Binding determinants of a minibinder for CysO-cysteine peptidase

The target is a bacterial CysO-cysteine peptidase.

Target sequence: MIYIYKLQYEKILKQARNEFPNECCGYLGGLDSGKDIFIKKIYSLTNTDHSSDHFSMDPAEQFRAVKLMRSEKFNMIGNYHSHPYSPSRPSEEDKRLAFDDKILYGILSLEKEKPVFNLFKIDKNKNVEKLEYKIV

Starting binder sequence: MLEEIKKKIKEKLKKLLKELGITSEKEQKEAIKKILKIVEKTEDGHLVVVFDLSPLEDNPDIDDKKIEEFFVKMSEFVKNVNSKYTVYLI

All structures and binding effects described here are predicted by computation, not measured.

The first candidate carries E43D, which shortens a binder loop residue that has no steady contact with the target. The mutation is predicted to be neutral for binding. D43 keeps the negative charge and likewise finds no partner, and the starting design remains the current lead.

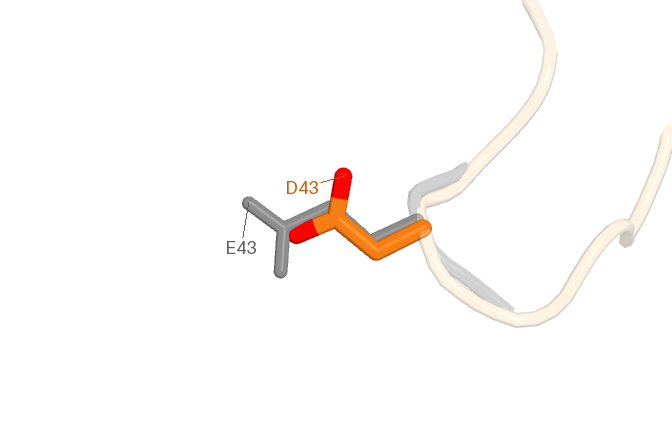
E43D, with the old side chain in gray and the new one in orange; target residues, blue in the close-ups, are too distant to appear here. Dashes in these pictures mark polar contacts in a single prediction; the text follows the consensus of the predictions, so the two can differ.

T42L alters the binder's first strand, where threonine rests against target R96. Introducing it lowers the predicted affinity, and it is set aside. Leucine still touches R96, while binder K65 now lies near the like-charged target R64. That repulsion may contribute, or a small, polar, strand-favoring residue may simply suit position 42 better.

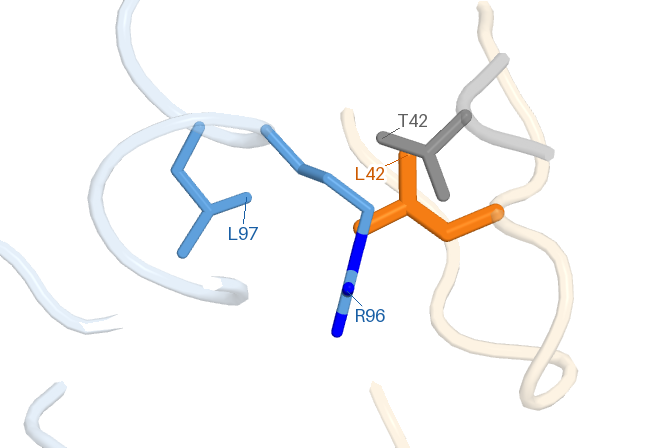
T42L beside target R96 and L97.

H46W enlarges a residue in the binder's second strand that packs against target L97. For this variant, we would expect binding on par with the current lead's. Tryptophan keeps L97 and also reaches target E93, but binder D44 comes close to that same acidic residue. Added packing and repulsion may cancel, and histidine stays.

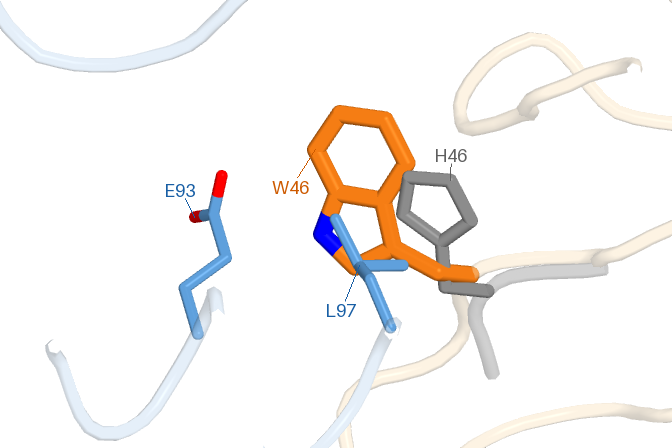
H46W with target E93 and L97.

The next candidate combines E40Y/E57D. Binder E40, in the first strand, has no steady contact, whereas E57, in the third helix, packs against target F63 and forms salt bridges with K67 and R70. Following these mutations, the modelled complex shows improved binding, and it becomes the current lead.

Y40 packs against target F99 and hydrogen-bonds to the backbone of R96, L97 and A98. D57 keeps both salt bridges and lies against K67 and R70 instead of F63. Binder D58 replaces D52 as a partner of target R70, and binder L53 leaves F63. Tyrosine, supplying both a ring and a hydroxyl at an unused position, is the likelier source of the gain, though neither mutation is tried alone.

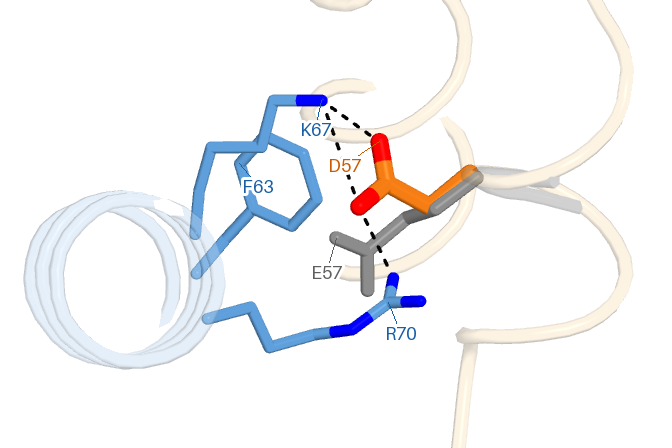
E57D, one mutation of the pair, with target F63, K67 and R70.

D64L/E68R replaces two acids in the binder's fourth helix. D64 forms a salt bridge with target K67, and E68 forms one with R64 while packing against A60 and F63. The binder bearing both mutations is predicted to engage the target less tightly than the current lead, which stands. L64 touches target F63 and K67, R68 touches only F63, and binder L53 and F71 also meet that ring. The extra packing apparently cannot make up for losing both salt bridges and placing a positive charge near a basic surface.

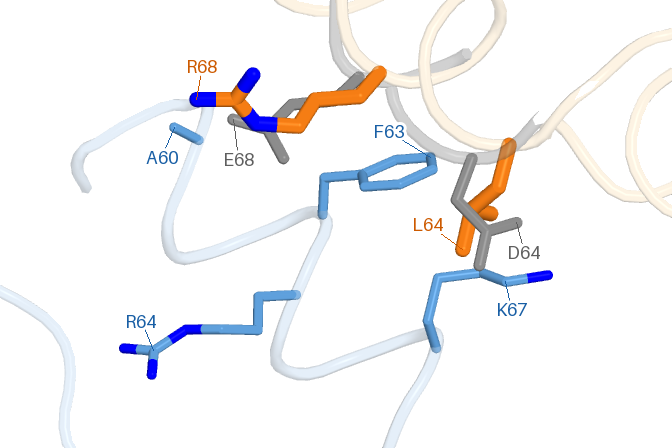
D64L/E68R with target A60, F63, R64 and K67.

H46F/L89T changes the binder histidine next to target L97 and a leucine in the binder's third strand. L89 packs against target Q62, F63 and V66, and its backbone hydrogen-bonds to Y27 and Q62. If this pair is introduced, binding is expected to weaken, so it is not kept. F46 behaves like the earlier tryptophan, reaching target E93 with binder D44 close by. T89 retains only Q62, and the binder also loses the Y40 hydrogen bond to target L97 and the D58 salt bridge to R70. Since tryptophan at 46 is tolerated, suspicion falls mainly on threonine, which is probably too short and polar to replace leucine.

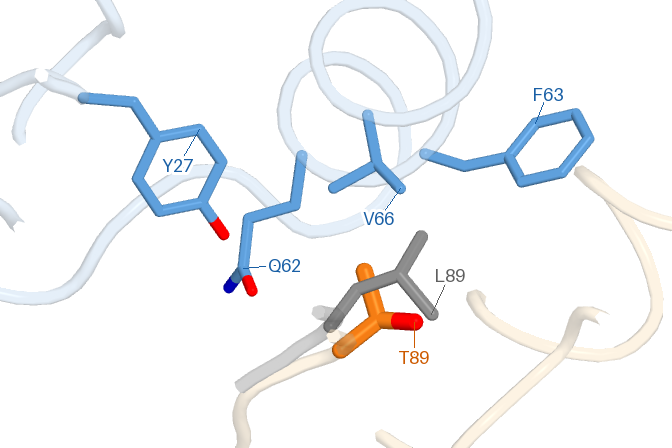
L89T with target Y27, Q62, F63 and V66.

E68K/L89K puts lysine in place of both the binder glutamate paired with target R64 and the leucine lying against Q62, F63 and V66. For predicted binding, the combination is severely detrimental, and it is dropped. The model yields no reliable binding arrangement, so new contacts cannot be assigned. A charge reversal beside R64 and a charge on a largely nonpolar patch are both plausible causes.

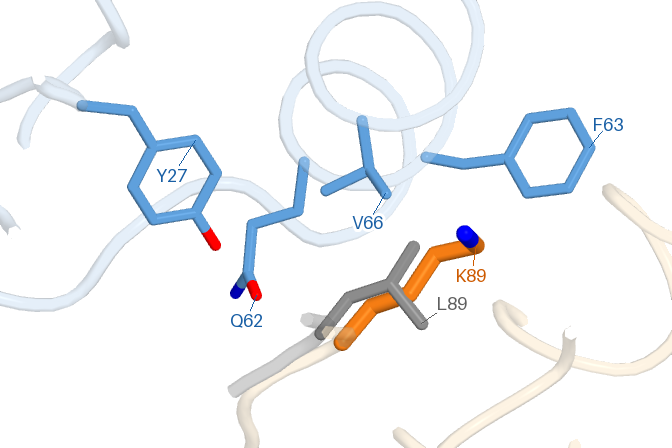
L89K with target Y27, Q62, F63 and V66.

E43D returns, now in the binder carrying Y40 and D57, where E43 still has no steady partner. Introducing it leaves the predicted affinity about where it was. Aspartate again makes no lasting contact, and the current lead is unchanged.

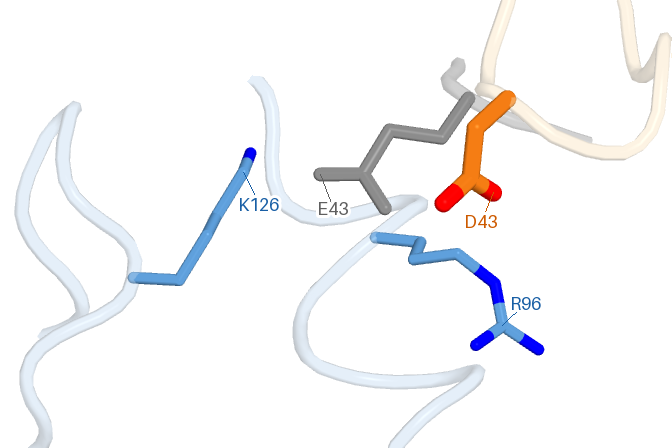
E43D with target R96 and K126.

S75R/L89F enlarges two binder residues: a fourth-helix serine that touches target P59, and the leucine against Q62, F63 and V66. For this variant, we would expect binding far weaker than the current lead's, and it goes no further. R75 still touches P59. F89 keeps the backbone hydrogen bonds but trades target V66 for P59. Binder F71 shifts from P59 and Q62 to F63, binder L53 meets F63 and V66, and binder E68 no longer packs against R64. The rearrangement suggests crowding, to which either larger side chain could contribute.

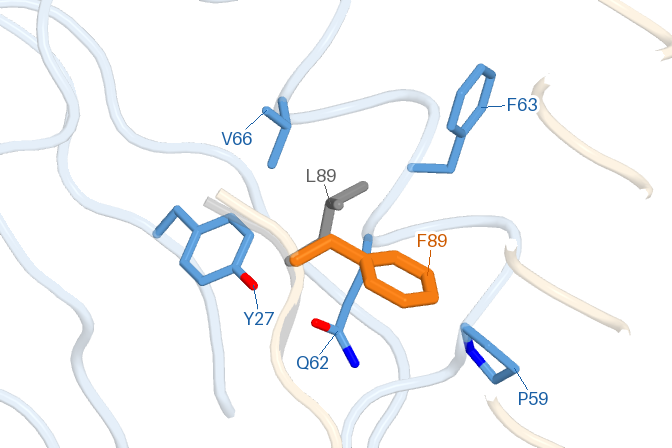
L89F with target Y27, P59, Q62, F63 and V66.

F71M replaces a ring in the binder's fourth helix that lies against target P59 and Q62. Following this mutation, the complex shows essentially unchanged predicted binding, and phenylalanine stays. Methionine keeps P59 but not Q62, and binder D57 stops packing against target R70. A flexible hydrophobic side chain seems adequate here.

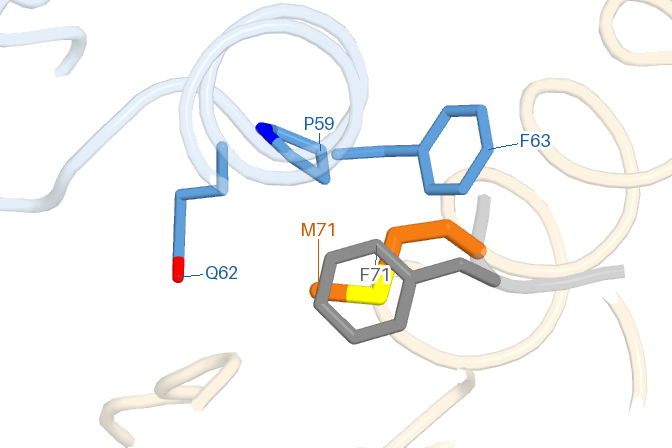
F71M with target P59, Q62 and F63.

I67V/Y88L trims binder I67, which packs against target F63 from the fourth helix, and Y88, which spans target M57 and F99 from the third strand. The binder bearing this pair engages the target less tightly in the prediction, and the current lead is retained. V67 still touches F63, but L88 reaches only F99. At target R70, a salt bridge from binder D52 and a backbone hydrogen bond from I90 replace the D58 bridge and D57 packing. Reduced hydrophobic coverage, particularly of M57, may explain the loss, although the two mutations cannot be separated.

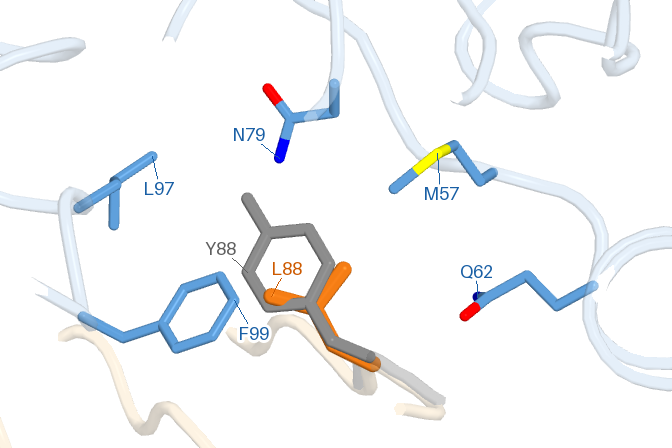
Y88L with target M57, Q62, N79, L97 and F99.

D57S removes the binder aspartate that packs against target K67 and R70 and forms salt bridges with both. If it is introduced, binding is expected to stay about the same, and the current lead holds. Serine only grazes target F63 and R70. The lost salt bridges appear to contribute little overall, perhaps because exposed charges are nearly as well satisfied by water.

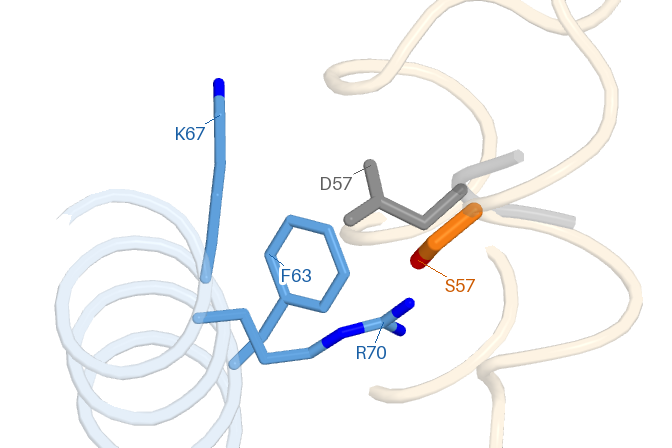
D57S with target F63, K67 and R70.

D57L exchanges the same partner of target K67 and R70 for leucine. The mutation is predicted to be beneficial for binding, and this candidate becomes the current lead. L57 packs against target F63 and R70, binder L53 returns to F63, and binder S54 gains a hydrogen bond to R70. Together with the serine result, this suggests that charge is dispensable at 57 and that the gain comes from nonpolar bulk covering the phenyl ring and the arginine's hydrocarbon stem.

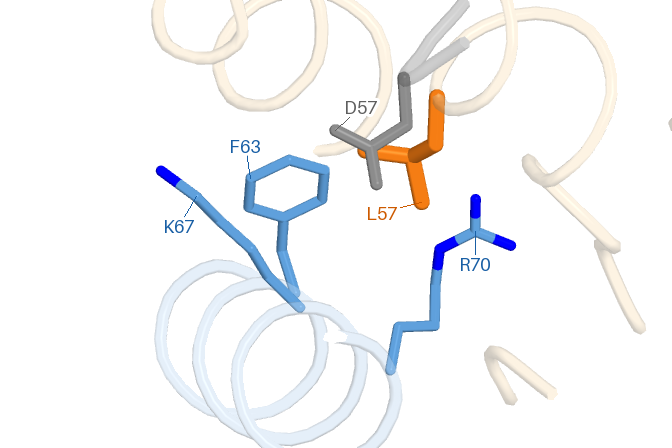
D57L with target F63, K67 and R70.

K12E/L53A reverses a charge in the binder's first helix, which makes no steady target contact there, and shortens the loop leucine resting on target F63. Introducing the pair roughly preserves the predicted affinity, and it is not adopted. E12 finds no partner, and A53 only brushes target V66. Binder F71 moves from P59 and Q62 onto F63, and binder V72 picks up P59, which may compensate. Binder L89 also loses V66 and K65 nears target R64, without an evident net cost.

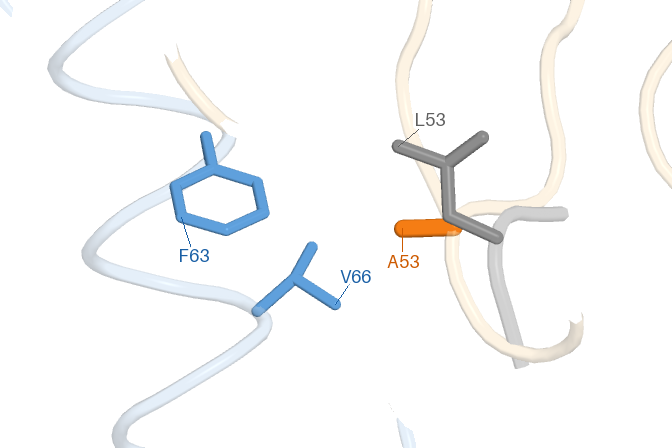
L53A with target F63 and V66.

I38K/E43D combines the now familiar loop mutation, at a position without steady contacts, with replacement of a binder first-strand isoleucine that packs against target F99. For this variant, we would expect binding comparable to the current lead's, which stays in place. D43 remains unengaged, while K38 packs against F99 and hydrogen-bonds to its backbone. Lysine's long hydrocarbon chain probably stands in for isoleucine.

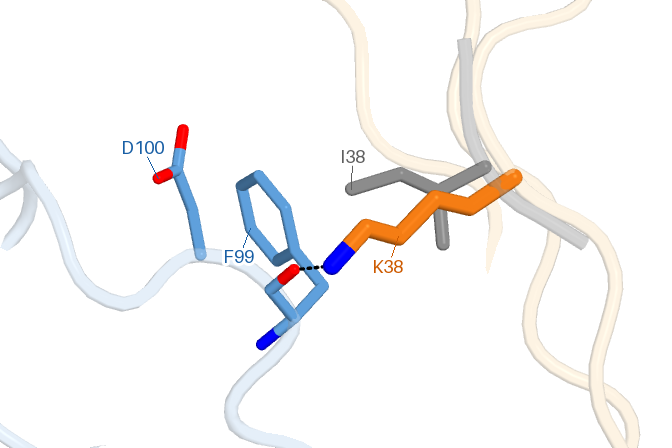
I38K with target F99 and D100.

V72S/S75G shrinks two residues of the binder's fourth helix, which touch target A60 and P59 respectively. Following these mutations, the modelled complex shows impaired binding, and they are discarded. Neither new residue holds a steady contact, and binder F71 loses target Q62. Lost packing is a likely cause, and glycine may also loosen the helix.

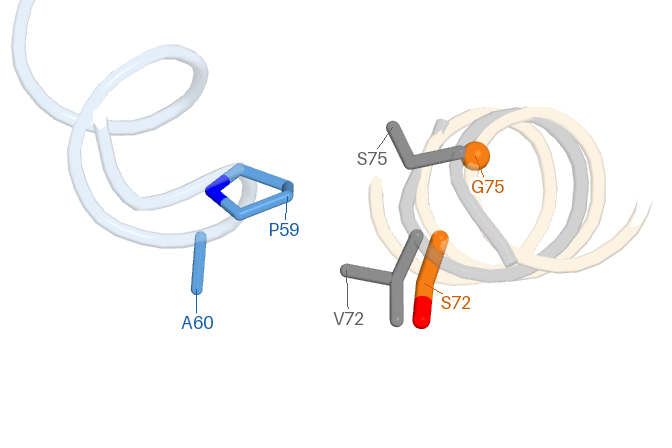
V72S/S75G with target P59 and A60.

The best design overall carries E40Y/E57L relative to the start, with position 57 changed by way of aspartate. Its interface is modelled with confidence, and its predicted binding is far better than the starting binder's.

Final binder sequence: MLEEIKKKIKEKLKKLLKELGITSEKEQKEAIKKILKIVYKTEDGHLVVVFDLSPLLDNPDIDDKKIEEFFVKMSEFVKNVNSKYTVYLI

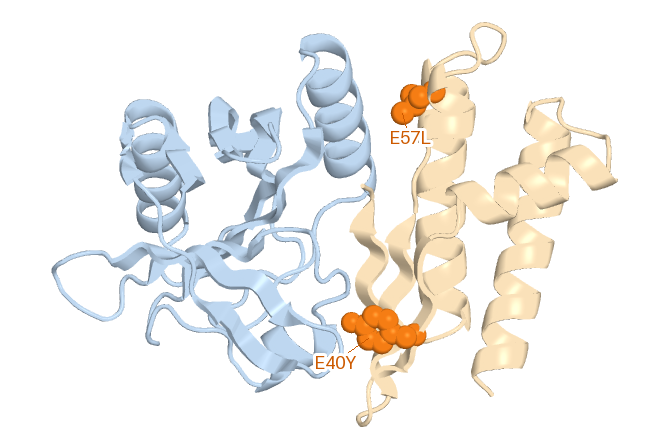
The final complex, with the target in pale blue, the binder in pale orange and the side chains that differ from the start as orange spheres.

The predictions favor a binder that covers two regions of this target. On the helical surface around target F63, they favor leucine at binder position 57, hydrophobic support from I67, and leucine at 89, where the strand also makes backbone hydrogen bonds to target Y27 and Q62. Binder position 71 accepts phenylalanine or methionine, and V72 and S75 are best kept against target A60 and P59. Acids at binder 64 and 68 suit target K67 and R64, while binder S54 and D58 provide polar partners for R70.

Around target R96 to F99, the predictions favor tyrosine at binder 40, offering a ring to F99 and hydrogen bonds to the nearby backbone. They also favor keeping binder T42 and D44 at target R96, and Y88 across M57 and F99. Binder positions 12, 38, 43, 46 and 53 tolerate the substitutions tried in the neutral candidates.

Leucine at binder 42 is disfavored on its own. The other cautions come from paired mutations and are less certain: avoid positive charge at 68, polar, charged or aromatic replacements for L89, arginine at 75, and trimming the side chains at 67 and 88 or at 72 and 75.